# Mutating a minibinder against archaeal nascent polypeptide-associated complex protein

The target is the nascent polypeptide-associated complex protein from Archaea.

Target sequence: MFPGINPRKMQQMMRQMGVQQVEIDAQEVIIRTADKDLIVLNPSVIKVNMMGQETLQITGHMTERARVEKVDISSEDVETVKEQTGASTEMARKALEETKGDLAEAILALKKE

Starting binder sequence: NRVIKELENVPNVMILMAKRNPGKIPDLIELAKKFLEAVRKEGMADEEIEKMFEETIKELEEMLKAQ

All structures and binding effects described here are computed predictions, not experimental measurements.

## Step 1: Met14Asp + Lys34Val

Binding after Met14Asp + Lys34Val is predicted to be far weaker than in the starting design, which remains the running best. Originally, binder Met14 rests against target Met50, and binder Lys34 against target Met17. The variant cannot be placed reliably on the target. A carboxylate beside nonpolar Met50 is a plausible cause, although the two mutations are not tested separately.

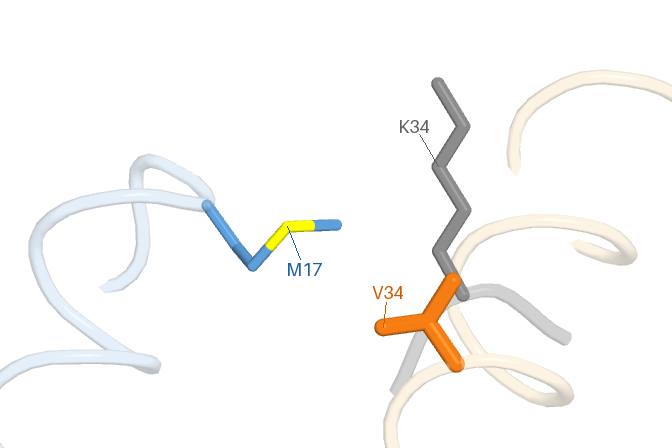
Lys34Val beside target Met17, with the old side chain in gray, the new one in orange and the target in blue. Dashes in these pictures mark polar contacts in a single prediction; the discussion ignores those that don't recur across predictions.

## Step 2: Leu7Ala + Leu28Pro + Phe35Asp + Ile49Val

For Leu7Ala + Leu28Pro + Phe35Asp + Ile49Val, the predicted call is far worse, with no dependable bound structure. In the running best, binder Leu7 meets target Met10, Leu28 meets target Met51, and Phe35 covers target Met13, Met14, Met17 and Val19. Binder Ile49 only grazes the target. Lost hydrophobic surface, a buried charge and a proline within a helix could each contribute.

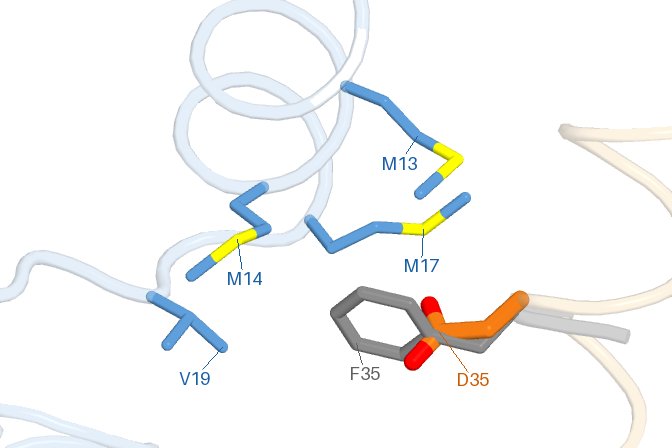
Phe35Asp, overlaid on the earlier design's pose, with target Met13, Met14, Met17 and Val19.

## Step 3: Glu6His + Val13Tyr

If the binder takes on Glu6His + Val13Tyr, its engagement is expected to be impaired. Binder His6 leans on target Gln21 without the backbone hydrogen bond that Glu6 makes. Binder Tyr13 keeps target Val48 but exchanges Met50 for a hydrogen bond to Gln57. Binder Asn9 also loses its bond to target Gln21, suggesting that the new contacts do not repay those lost.

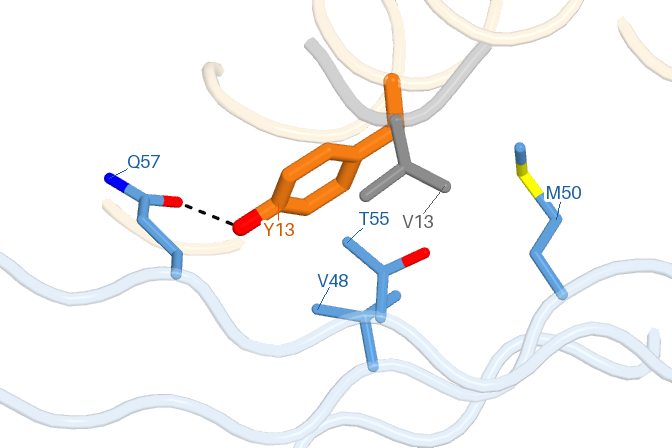
Val13Tyr with target Val48, Met50, Thr55 and Gln57.

## Step 4: Asn9Tyr + Val10Tyr + Ala38Leu + Met44Val

With Asn9Tyr + Val10Tyr + Ala38Leu + Met44Val, the modelled binder underperforms the running best. Binder position 9 shifts from target Gln21 to Gln57, while binder Tyr10 and Leu38 broaden their nonpolar contacts. However, the short Val44 gives up the hold that Met44 has on target Ile5, Met10 and Met13, and binder Glu6 loses its backbone bond. These losses may outweigh the gains.

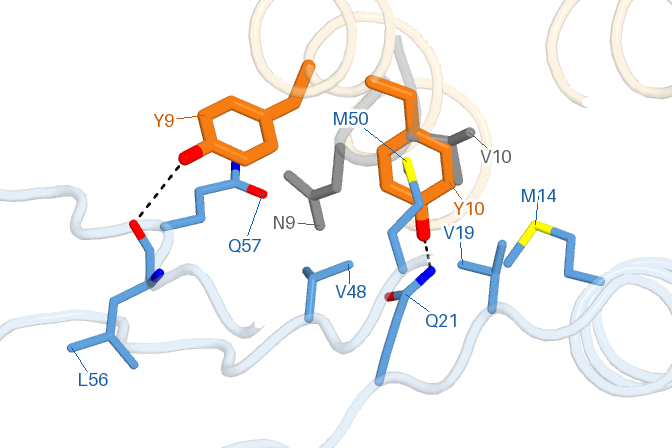
Val10Tyr and Asn9Tyr with target Met14, Val19, Gln21, Val48, Met50 and Gln57.

## Step 5: Val3Ile + Glu6Asp + Asn9Gly + Phe35Asn

For the Val3Ile + Glu6Asp + Asn9Gly + Phe35Asn variant, the interface is predicted to bind far worse, and no trustworthy complex emerges. The mutations alter binder residues facing target Ile5, Pro7, Met10 and Gln21, and glycine may loosen the first helix. As in step 2, a small polar group replaces binder Phe35, which hints that the target's methionines need its ring.

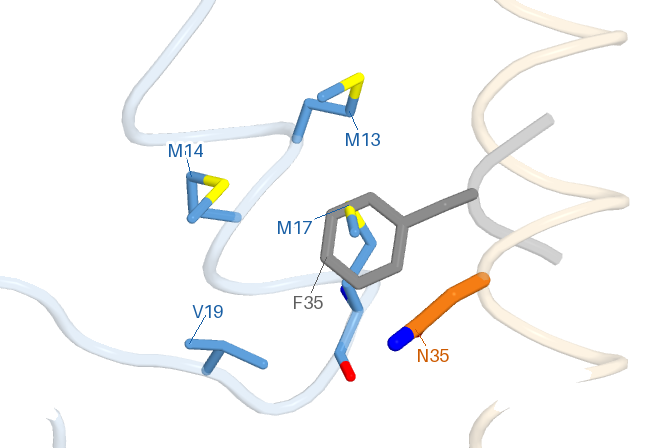
Phe35Asn with target Met13, Met14, Met17 and Val19.

## Step 6: Glu6Tyr + Asn9Leu + Met17Phe + Leu31Arg

Predicted binding after Glu6Tyr + Asn9Leu + Met17Phe + Leu31Arg is about the same, and the mutations are not kept. Binder Tyr6 retains the backbone bond and adds a hydrogen bond to target Glu23. Leu9 trades target Gln21 for Ile46 and Gln57, and Phe17 keeps the old partners. Arg31 bonds to the backbone of target Met17 but leaves Met50. Gains and losses appear to cancel.

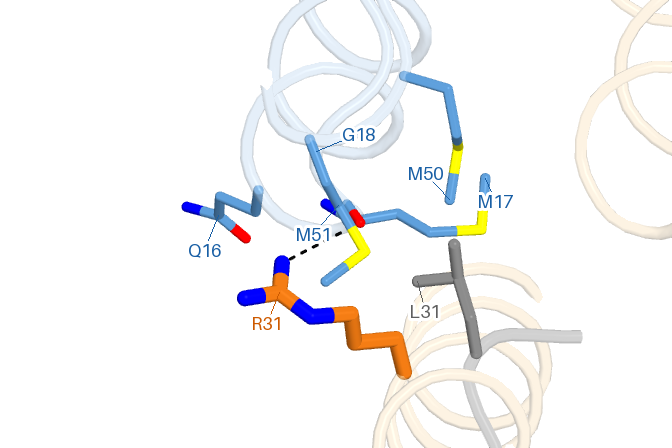
Leu31Arg with target Gln16, Met17, Gly18, Met50 and Met51.

## Step 7: Asn21Gln + Ala38Phe

The computed call on Asn21Gln + Ala38Phe is no real difference, so the starting design stays. The longer binder Gln21 reaches target Gln53 with a hydrogen bond, while Phe38 touches target Met13 just as alanine does. The contacts do not explain why the extra bond brings no benefit.

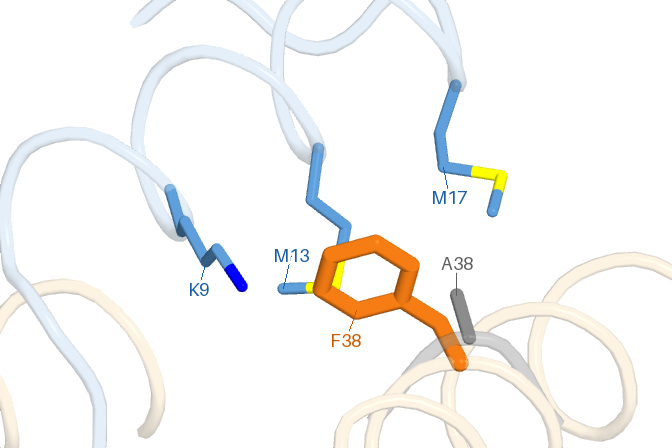
Ala38Phe with target Lys9, Met13 and Met17.

## Step 8: Asn21Gln + Leu31Met + Ala38Pro + Ile49Trp

Taking on Asn21Gln + Leu31Met + Ala38Pro + Ile49Trp is expected to impair engagement. Binder Gln21 only brushes target Gln53, Met31 keeps leucine's partners, and Trp49 reaches target Ile5, Met10 and Met13. Meanwhile, binder Phe35 loses target Met13 and binder Met44 loses target Ile5. The tryptophan may displace its neighbours, or the proline may distort the second helix.

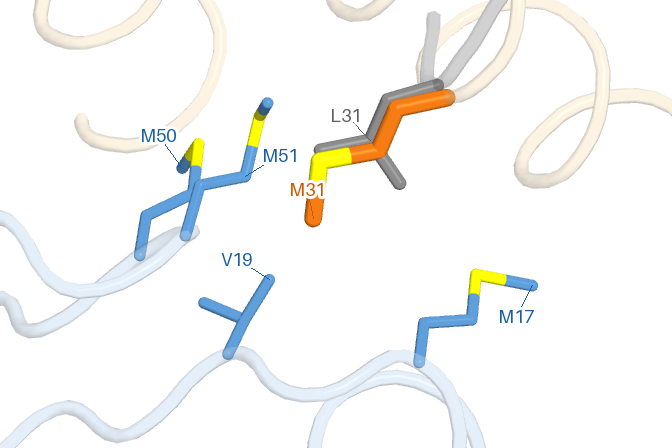
Leu31Met with target Met17, Val19, Met50 and Met51.

## Step 9: Glu6Met + Met17Ile + Ala38Arg + Met44Phe

With Glu6Met + Met17Ile + Ala38Arg + Met44Phe, the modelled binder outperforms the running best and replaces it. Binder Met6 keeps the backbone bond to target Gln21 and adds packing against Pro7, Met10 and Gln11. Phe44 adds target Lys9 to its predecessor's contacts, and Arg38 hydrogen-bonds to target Gln16 while still touching Met13. Ile17 holds target Met50 and Gln53 but releases Met51. Fuller coverage of the target helix probably helps, though no single mutation can take the credit.

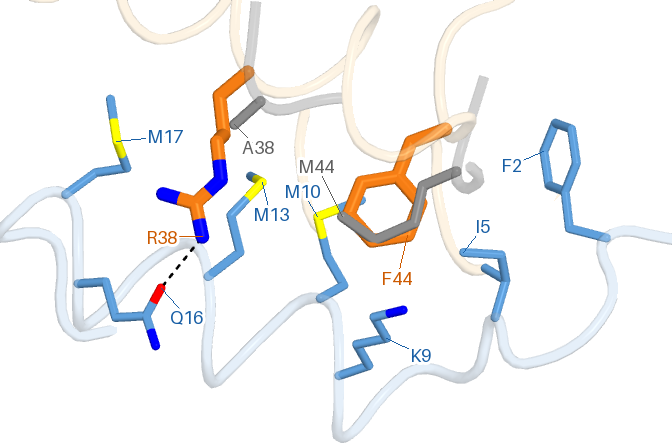
Met44Phe and Ala38Arg with target Ile5, Lys9, Met10, Met13, Gln16 and Met17.

## Step 10: Asn9Tyr + Val13Ala + Leu31Phe + Glu47Pro

The Asn9Tyr + Val13Ala + Leu31Phe + Glu47Pro variant is predicted to bind better and becomes the running best. Where binder Asn9 only skims the target's strands, Tyr9 lies against target Gln21, Ile46 and Gln57, with a backbone hydrogen bond to Gln57. Phe31 extends from target Met50 and Met51 to Met17 and Val19, while Pro47 makes no lasting contact.

Binder Ala13 retains only target Val48, but its small size may let the helix settle closer: binder Asn12 now bonds to target Gln57, and Leu16 meets target Thr55. Asn9Tyr also occurs in step 4, so any benefit seems to depend on context.

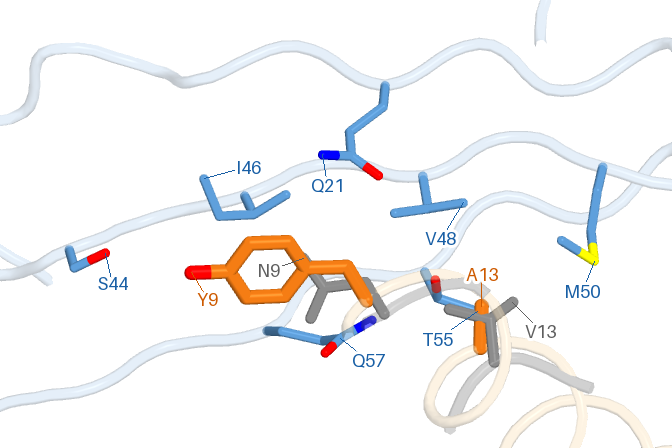
Asn9Tyr and Val13Ala with target Gln21, Ile46, Val48, Met50, Thr55 and Gln57.

## Step 11: Met6Tyr + Ile17Tyr + Arg38Ile + Gly43Asn

Binding after Met6Tyr + Ile17Tyr + Arg38Ile + Gly43Asn is computed to be far weaker. Binder Tyr6 keeps the backbone bond but abandons target Pro7, Met10 and Gln11, and Ile38 cannot bond to target Gln16. Tyr17 adds target Met51, and Asn43 has no steady partner. The step 6 variant tolerates Tyr6, so the cost here may lie in undoing gains made since.

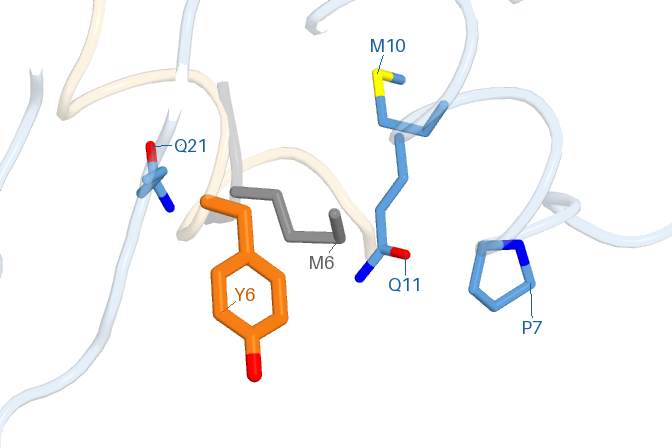
Met6Tyr with target Pro7, Met10, Gln11 and Gln21.

## Step 12: Asn1Trp + Asp27Trp

For Asn1Trp + Asp27Trp, the predicted call is worse. Binder position 1 has no stable contact before or after. Trp27 settles on target Met51, which Asp27 only grazes, but binder Leu28 loses that same residue. The added bulk seems to exchange one contact for another.

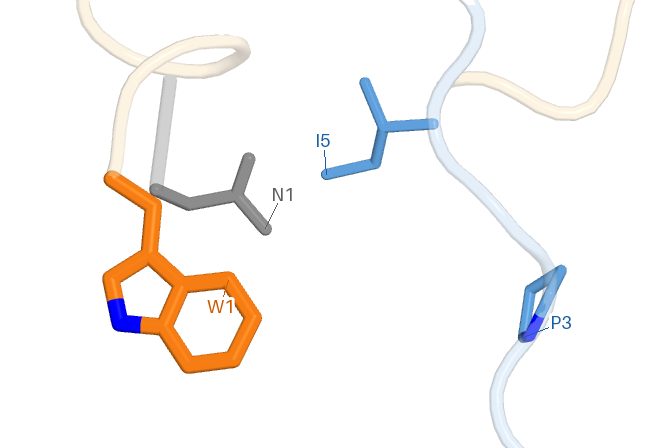
Asn1Trp with target Pro3 and Ile5.

## Step 13: Ile17Ala + Arg38Lys

If the binder adopts Ile17Ala + Arg38Lys, engagement is expected to suffer. Binder Ala17 keeps target Gln53 but no longer reaches Met50. Lys38 preserves the charge and the packing against target Met13 and Met17, yet loses the Gln16 hydrogen bond. Either loss could matter, and the second suggests that arginine offers more than charge.

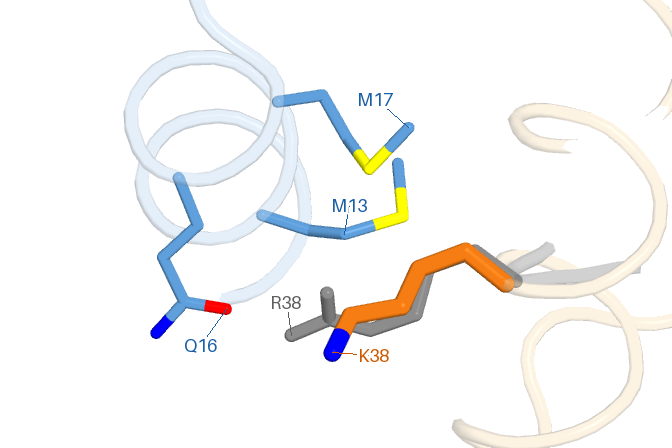
Arg38Lys with target Met13, Gln16 and Met17.

## Step 14: Leu7Arg + Asn12Ser + Leu16Val + Asp27Glu

With Leu7Arg + Asn12Ser + Leu16Val + Asp27Glu, the modelled binder falls far below the running best. Binder Arg7 loses target Met10, and nearby binder Val3 comes away from target Ile5 and Met10, as though the charge disturbs this nonpolar patch. The shorter Ser12 drops the bond to target Gln57. Val16 still meets target Thr55, and Glu27 touches target Met51.

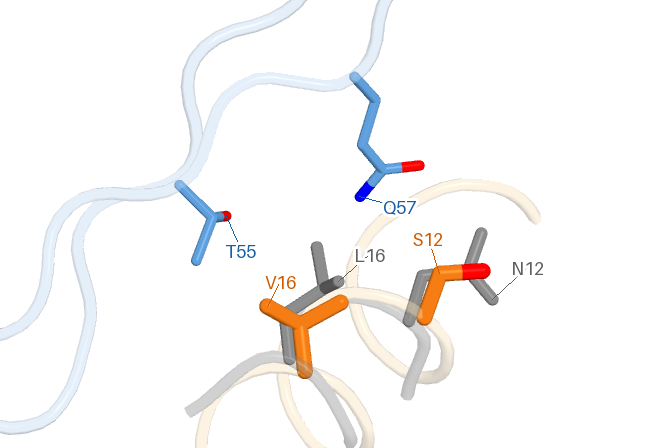
Leu16Val and Asn12Ser with target Thr55 and Gln57.

## Step 15: Leu7Ile + Tyr9Ala + Asn12Thr + Ala13Leu

For the Leu7Ile + Tyr9Ala + Asn12Thr + Ala13Leu variant, the interface is predicted to bind far worse. Binder Ile7 keeps target Met10, but Ala9 leaves target Gln21 and Ile46, and both hydrogen bonds to target Gln57 disappear. Leu13 meets target Met50 instead of Val48, and the binder shifts. Reversing the large and small side chains at positions 9 and 13 may spoil the fit against the strands.

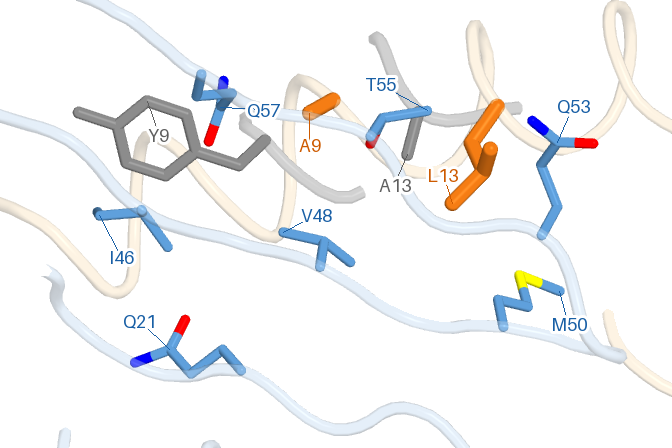
Ala13Leu and Tyr9Ala with target Gln21, Ile46, Val48, Met50 and Gln57.

## Step 16: Pro11Ser + Val39Leu

Binding after Pro11Ser + Val39Leu is predicted to be stronger, and both mutations are kept. Binder Val39 scarcely reaches target Met13, whereas the longer Leu39 nestles against both Met10 and Met13. Position 11 makes no steady contact, though removing proline may stabilize the first helix. Either mutation could explain the gain, which comes despite binder Val10 losing target Met50.

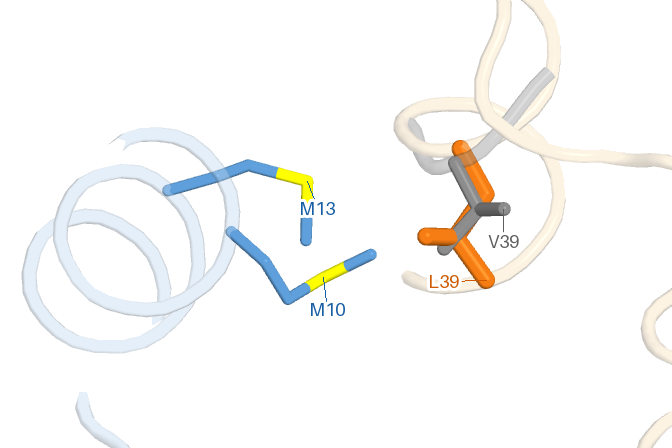
Val39Leu with target Met10 and Met13.

## The resulting design

The overall best design combines the mutations of steps 9, 10 and 16. It is predicted to bind far better than the start, with a confidently modelled interface.

Final binder sequence: NRVIKMLEYVSNAMILIAKRNPGKIPDLIEFAKKFLERLRKEGFADPEIEKMFEETIKELEEMLKAQ

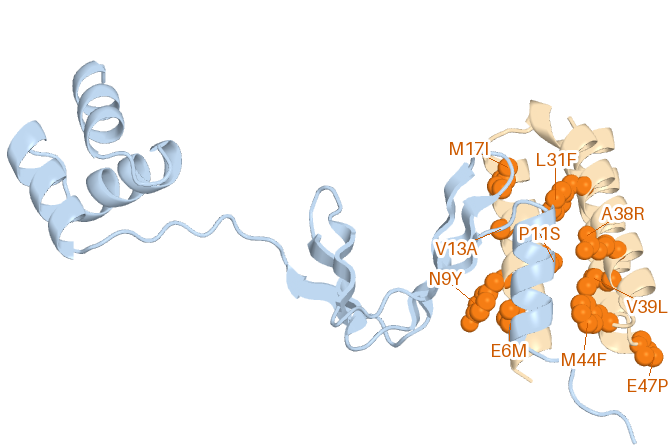
The final complex, with the target in pale blue, the binder in pale orange and side chains that differ from the start as orange spheres.

## What this target wants from a binder

The predictions favor broad hydrophobic coverage of the target's methionine-rich helix, supplied by binder Val3, Met6, Leu7, Phe35, Leu39 and Phe44. Binder Phe31 bridges that helix to target Met50 and Met51, a patch also covered by nonpolar binder Met14, Ile17 and Leu28. Against the strands, they favor an aromatic residue at binder position 9 paired with a small one at 13.

The preferred hydrogen bonds join binder position 6 to target Gln21, Tyr9 and Asn12 to target Gln57, and Arg38 to target Gln16.

Because mutations come in groups, individual preferences remain inferences. The predictions argue against charge at binder positions 7 and 14, small polar residues at 35, alanine at 9 or 17, valine at 44, bulk at 13, and proline at 28 or 38.